Mutating a minibinder against a Crossiella beta/gamma crystallin domain protein

The starting design is a 73-residue minibinder that sets a β-sheet and a helix against its target, a Streptomyces killer toxin-like beta/gamma crystallin domain-containing protein from Crossiella. All structures and binding outcomes described here are computed predictions, and none comes from an experiment.

Target sequence: MSTRVLTVLAMSAVSLGTVSVAPAFAINEIGALECNNPVWVDKYFIIGIRNNDGGFKRCFANAGERSLDQPGVTNFSSGNNKGWFEYEPGDGSRYRHSFGKNQSKYQRYGAVVKIHIDR

Starting binder sequence: DDDDDFEFFNFFYYDKDDGYLYYLFYRKDDDTGTYTFYLFRFRRNDDGSFEADLEILSFEAYQAAIAELYARR

Predicted complex (target, then binder):
Amino acid sequence: MSTRVLTVLAMSAVSLGTVSVAPAFAINEIGALECNNPVWVDKYFIIGIRNNDGGFKRCFANAGERSLDQPGVTNFSSGNNKGWFEYEPGDGSRYRHSFGKNQSKYQRYGAVVKIHIDR
Amino acid sequence: DDDDDFEFFNFFYYDKDDGYLYYLFYRKDDDTGTYTFYLFRFRRNDDGSFEADLEILSFEAYQAAIAELYARR
């Protein structure tokens, strides 16, 4: 055993003396440049958004679940992911859409409020 | 056949200052497997005539345009 670190590593590497690896269930949002990079986009779950000033997309990766409040969603692409998302189209109800890999669909989903990506 | 073309057109922006509608997109060249990046813009002039420009971008210029347009939204 060759520890590079004394008690200092334990204090600097772990704030509470516990190792809490971010669970595999935490979804990461991908930044705009990588979200729009053709090399990587097939790895992401993607929602397309349209508003009065234009359209853009948001990309998500890794298994897990995330709440959000993104109005104006008009499409998704699942890439190499399976899971579901919940949306509120504005009729007062919340719906769930399940997706498998390599699916996409154009639909006025309205507000996407939760995303779940399976392991 | 690639139905993902609609994803590439989701990234568009109307610039109120110059009146142009901007589209950033890319296409895969089937022969070489490489990507070409485009900036398309379109405007109707006050006299009813149209202006449309298609510019091919380097990847670096495409990335800069993406960053700029996301910041404007």

The binder's first strand lies along an edge of the target, with N10, F12 and Y14 forming backbone hydrogen bonds to target F56, G55 and D53, respectively. Binder F11 and R73 rest against target F56, while binder Y26, Y35 and F37 gather around target P38. From the binder's second helix, Y62, I66 and Y70 meet the helical patch formed by target A32, L33 and N36. Each trial applies mutations to the binder, working from the best design so far.

1. With A67→L and Y70→D in the second helix, the design is predicted to bind better than the start. The longer L67 packs against target L33, which alanine only grazed. D70 keeps the contact with target A32 but gives up the tyrosine's packing on target F56 and its hydrogen bonds to N36 and K57. The binder shifts, bringing its F8 to target S77 and its Q63 to target L33. Fuller coverage of L33 may outweigh the losses, though neither mutation is tested alone. Both are carried forward.

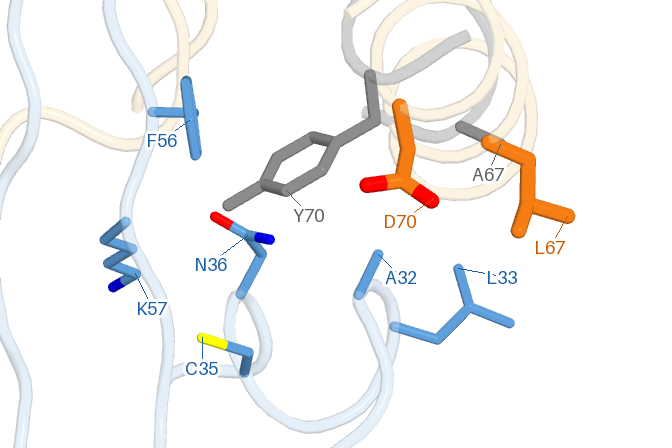
Y70→D and A67→L near target A32, L33, N36 and F56, with old side chains in gray, new ones in orange and target residues in blue. Dashes in these pictures mark polar contacts in a single prediction; the text counts only contacts that most of the models share.

2. Y26→M and Y62→H make the modelled interaction much weaker. Binder Y26, on the second strand, lay against target P38, and Y62 hydrogen-bonded to the backbone of target N36. The variant cannot be placed reliably, so its contacts are unknown. Methionine may lack the flat face that suits proline, and histidine may fall short of the tyrosine hydroxyl's reach. Neither is kept.

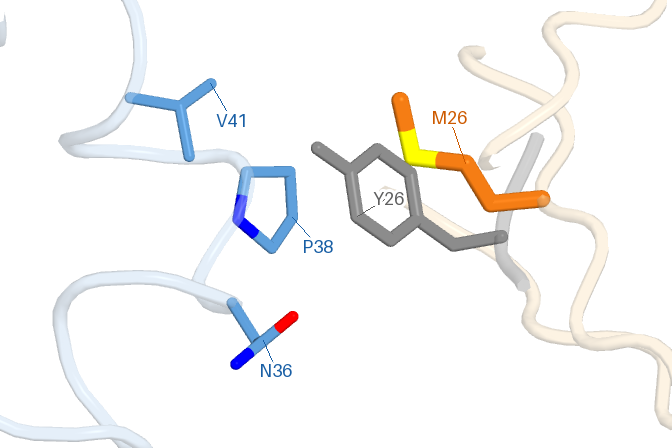
Y26→M, overlaid on the earlier pose, with target N36, P38 and V41.

3. The variant carrying F9→Y, N10→S and F12→A outperforms the best design so far in silico. In the loop before the first strand, Y9 packs against target G55, whereas F9 only brushed target K57. S10 trades a hydrogen bond to target K57 for contact with N36. A12 loses packing on target R50 and G55 but retains G54 and the backbone bond to G55. Smaller side chains may let the strands pair more comfortably. All three mutations are retained.

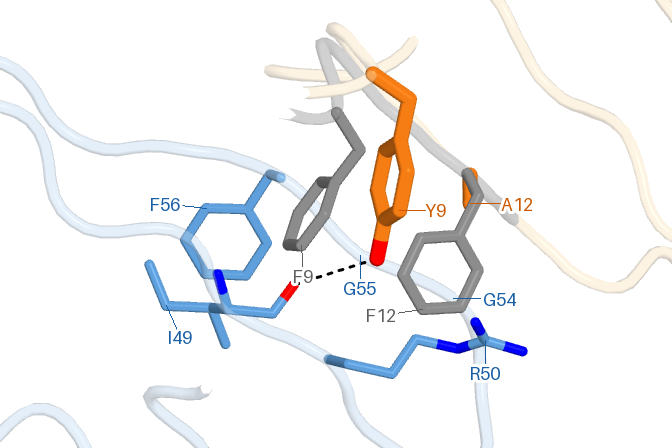
F12→A and F9→Y near target R50, G54, G55 and F56, with the old binder overlaid on the new pose.

4. A71→L and R73→Y, near the binder's C-terminus, give what is expected to be a much weaker binder. Position 71 has no stable target contact before or after, and Y73 lies against target F56 as arginine did. The pose moves, but these contacts do not explain so large a decline. The mutations are discarded.

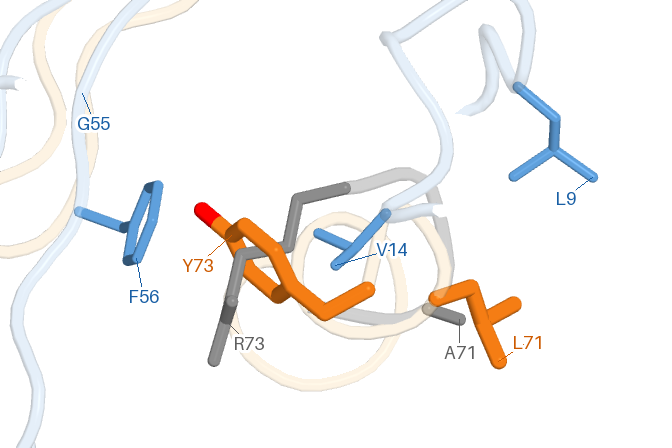
R73→Y and A71→L near target L9, V14, G55 and F56, with the old binder overlaid on the new pose.

5. Combining Y9→L, S10→T and A71→Y yields a design predicted to bind far worse. L9 loses the tyrosine's contact with target G55, T10 still meets target N36, and Y71 finds no lasting partner as the binder shifts. Losing a flat ring over glycine is a plausible cause, although the other mutations may contribute. The best design so far is unchanged.

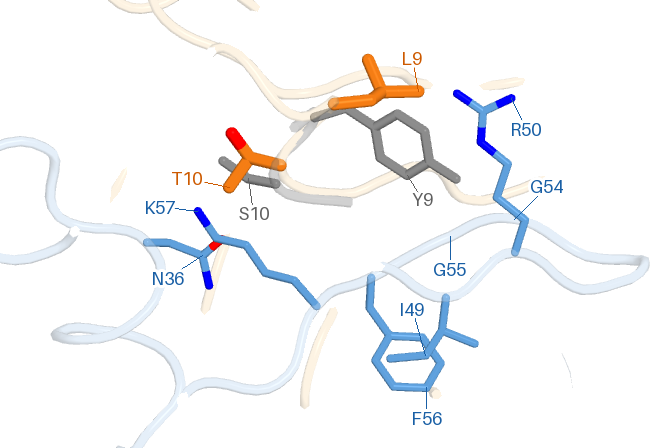
Y9→L and S10→T with target N36, R50, G55 and K57.

6. With Y14→A, Y26→E and Q63→N, the design underperforms severely in silico. The original residues contacted target D53, P38 and L33, respectively, and no dependable pose emerges for their replacements. Alanine could in principle keep the backbone bond at position 14, so suspicion falls more on the charge placed beside target P38 or the shorter reach toward L33. None is adopted.

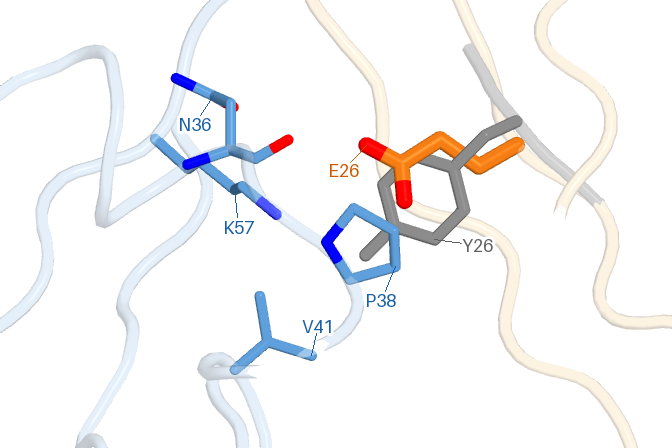
Y26→E, overlaid on the earlier pose, with target N36, P38, V41 and K57.

7. F8→N and L21→W make the modelled interaction stronger. Binder F8, in a loop, packed against target I46, N75, F76 and S77, whereas N8 only skims K57 and Y106. On the second strand, L21 scarcely reached target R50, but W21 covers the target's N52, D53 and G54 turn. The pose adjusts, with binder Y9 gaining a hydrogen bond to target R50 and binder A12 leaving target G54. The broad indole probably suits this turn, though its effect cannot be separated from that of N8. Both mutations are kept.

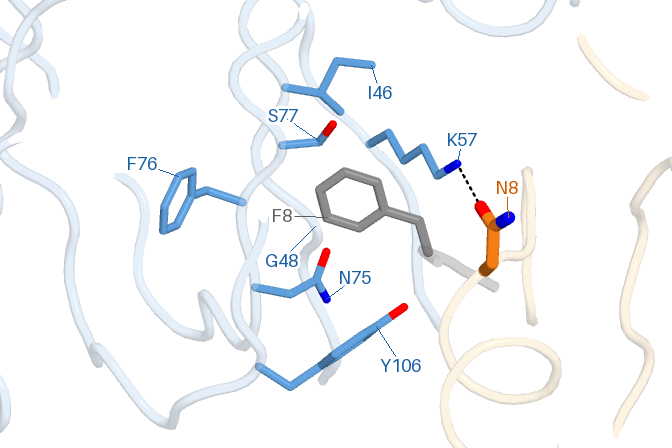
F8→N with target I46, K57, N75, F76, S77 and Y106.

8. After D30→E and I66→V, predicted binding is about the same. Binder loop position 30 has no persistent target contact with either acid. V66 touches target A32, L33 and N36 just as isoleucine does, suggesting that a slightly smaller branched side chain suffices. The design from trial 7 remains the best so far.

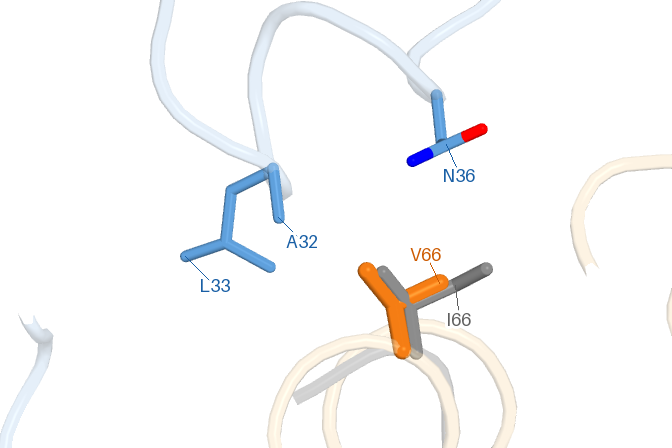
I66→V with target A32, L33 and N36.

9. Pairing E7→D with I66→V leaves the modelled interaction essentially unchanged. In the binder's first helix, the shorter acid still rests on target Y106, and V66 again preserves the contacts with target A32, L33 and N36. These conservative mutations appear tolerated but are not carried forward.

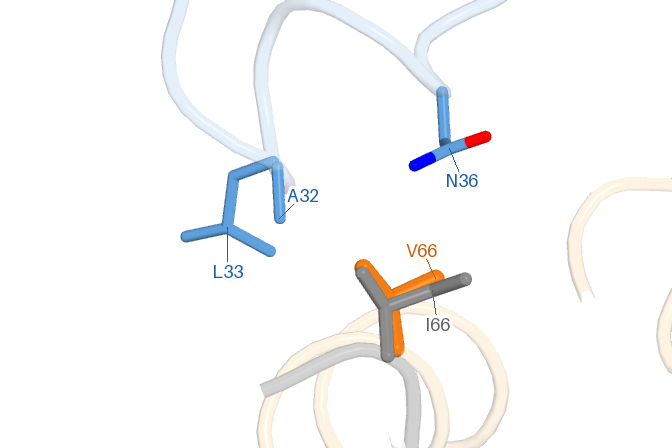
I66→V beside target A32, L33 and N36.

10. E7→D, F11→M and Y14→R together perform on a par with the best design so far in silico. D7 now adds a salt bridge to target R50 and a backbone hydrogen bond to Y106, while M11 maintains packing on target F56. R14 keeps its backbone bond to target D53 and also packs against it, and binder K16 forms a salt bridge with the same aspartate. The added polar contacts bring no net gain, perhaps because exposed charges are already well served by water. The mutations are set aside.

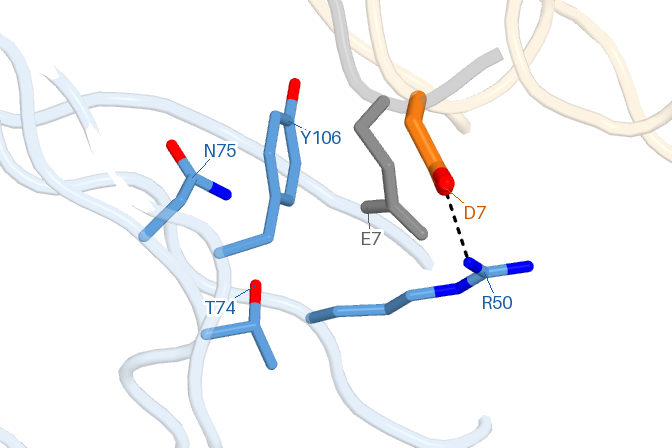
E7→D with target R50, T74, N75 and Y106.

11. The design with F6→W, Y22→R and E55→L is predicted to bind worse. W6 reaches target G48, K57 and N75, where F6 only grazed R50, but binder E7 loses its contact with target Y106. Positions 22 and 55 make no steady target contact in either form, so any effect of theirs may act through the binder's own sheet. The variant is dropped.

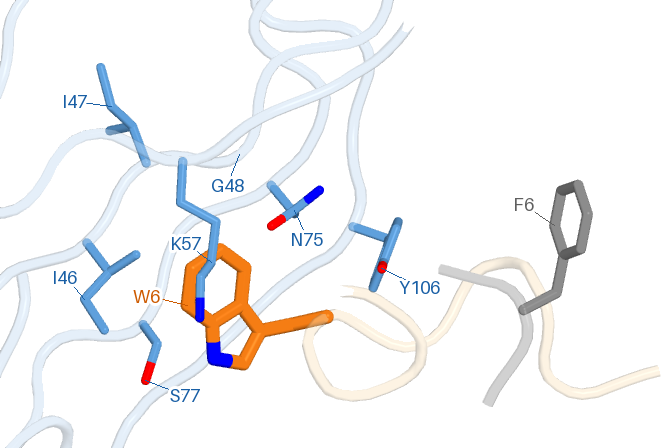
F6→W near target G48, K57, N75 and Y106, with the old binder overlaid on the new pose.

12. Y13→R and R73→F are expected to produce a much weaker binder. Position 13 stays at the margin of target D53 and G54, while F73 loses the arginine's contact with target F56. That loss may matter, as may removing an aromatic residue from the binder's first strand, but the trial cannot distinguish them. Neither mutation is retained.

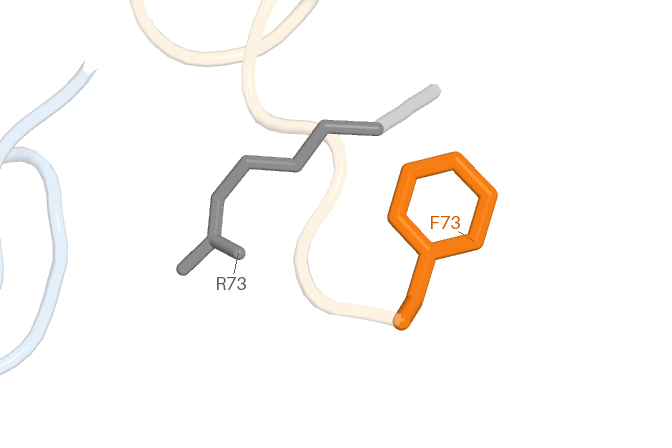
R73→F, with the old binder overlaid on the new pose and no target residue near enough to be drawn.

13. Restoring two starting residues through S10→N and L67→A makes the modelled interaction far weaker. The binder shifts, N10 only brushes target N36 and the stretch from G55 to K57, and A67 scarcely reaches target L33. This supports the value of serine and leucine as a pair without showing which matters more. S10 and L67 stay.

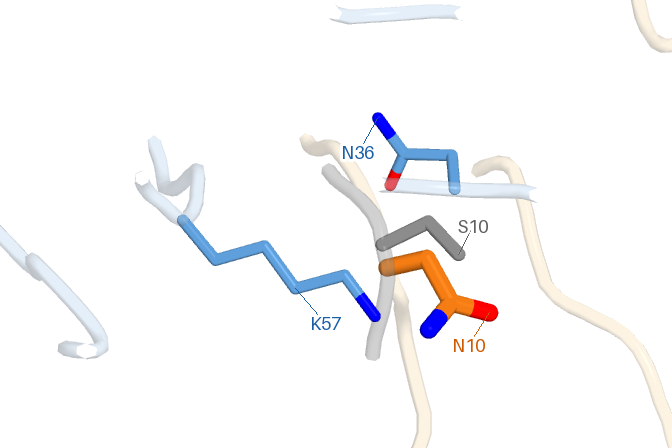
S10→N with target N36 and K57.

14. A variant with R41→L and I66→Y underperforms by a wide margin in silico. Binder R41, on the third strand, had no stable target contact, whereas I66 sat against target A32, L33 and N36. No reliable pose is found. Since valine is tolerated at position 66, tyrosine may simply be too bulky, although an effect of L41 on the fold is also possible. Both are rejected.

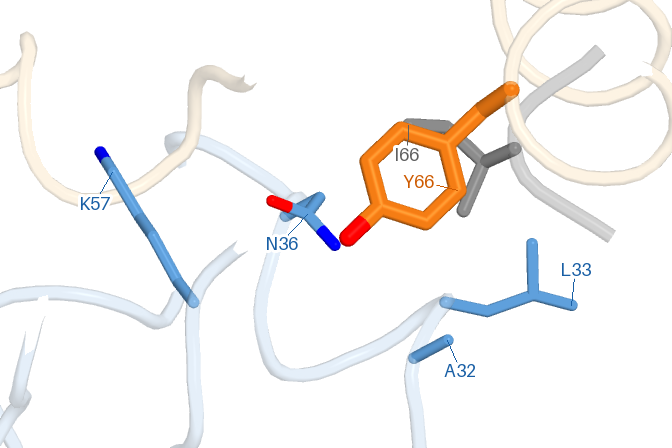
I66→Y, overlaid on the earlier pose, with target A32, L33, N36 and K57.

15. E7→R and E68→Q make little difference to predicted binding. R7 lies against target Y106 despite the reversed charge, which suggests that this contact does not depend on an acid. Q68, in the second helix, makes only glancing contact with target L6 and T7. The best design so far stands.

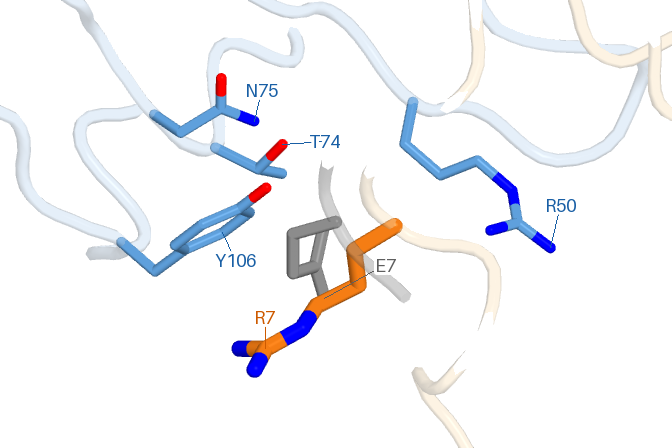
E7→R with target R50, T74, N75 and Y106.

16. With E7→L and F37→L, the design is expected to be a weaker binder. L7 preserves the contact with target Y106, but L37, on the third strand, largely loses the phenylalanine's packing against target P38. Given the tolerance of position 7 in earlier trials, the missing ring is the likelier cause. Neither mutation is kept.

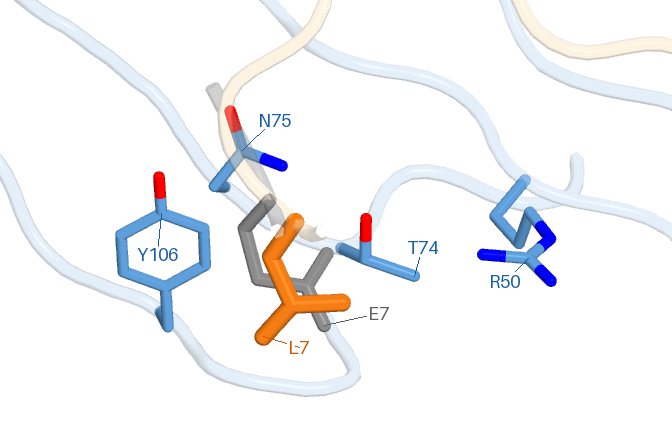
E7→L with target R50, T74, N75 and Y106.

17. F6→T and E55→M lead to a design predicted to bind far worse. It has no trustworthy pose, and the earlier contacts do not explain why: binder F6 hardly met target R50, and E55 had no steady target partner. These residues might instead support the binder's own structure. Both mutations are discarded.

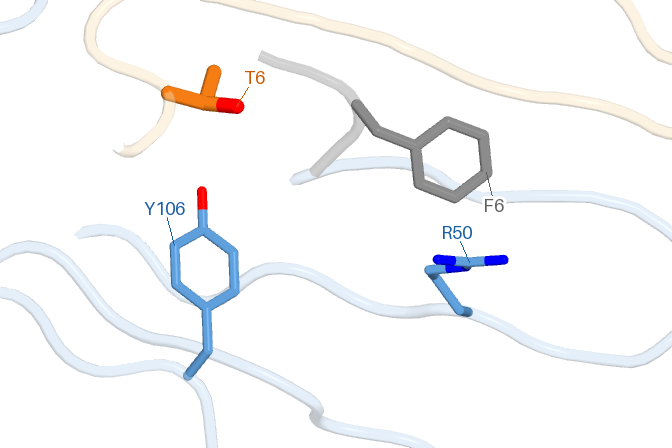
F6→T, overlaid on the earlier pose, with target R50 and Y106.

18. Under S10→G and E68→G, the modelled interaction becomes much weaker. G10 retains only slight contact with target N36 and the stretch from G55 to K57, and position 68 still has no stable partner. Elsewhere, binder E7 leaves target Y106 and binder W21 leaves target N52. Glycine's flexibility may loosen both the strand and the helix. The variant is not adopted.

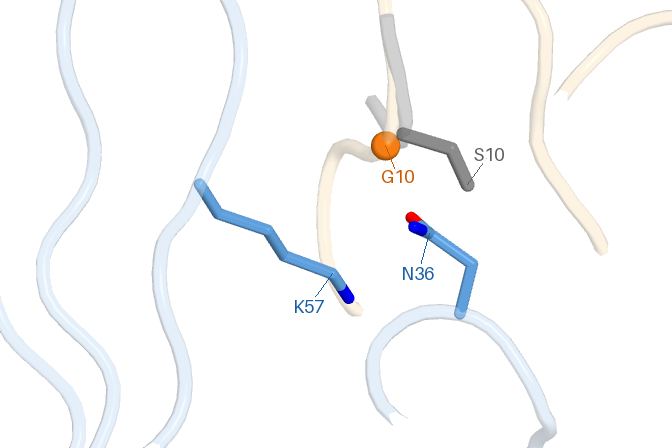
S10→G with target N36 and K57.

The best design overall is the one from trial 7, carrying F8→N, F9→Y, N10→S, F12→A, L21→W, A67→L and Y70→D. It is predicted to bind far better than the starting design, and its interface is modelled with confidence.

Final binder sequence: DDDDDFENYSFAYYDKDDGYWYYLFYRKDDDTGTYTFYLFRFRRNDDGSFEADLEILSFEAYQAAILELDARR

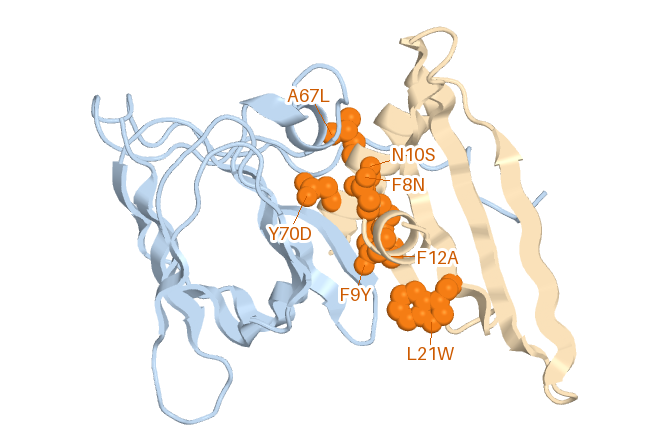
The whole final complex, with the target in pale blue, the binder in pale orange and side chains that differ from the start as orange spheres.

The predictions favor a binder that pairs a strand with the backbone of target G55 and D53, here through binder A12 and Y14. Around that strand they favor small residues at binder positions 10 and 12, a tyrosine at 9 that covers target G55 and hydrogen-bonds to R50, and a tryptophan at 21 over the target's N52 to G54 turn. Target F56 is met by binder R73 and by a hydrophobic side chain at 11, either phenylalanine or methionine.

Target P38 is best served in these models by aromatic rings, supplied by binder Y26, Y35 and F37, although Y35 is never varied. At the target's helical patch, the favored arrangement is a compact isoleucine or valine at binder position 66, binder L67 and Q63 against target L33, and binder Y62 bonded to the backbone of target N36. Binder position 7 reaches target Y106 with either charge.

The predictions disfavor variants that remove rings around target P38, put a bulky ring at binder position 66, replace binder S10 with glycine, threonine or asparagine, or make position 73 aromatic. Variants altering binder F6 and E55 also fare poorly despite those residues' sparse contacts, and extra salt bridges bring no evident benefit. Because every trial combines mutations, each preference at a single position remains an inference.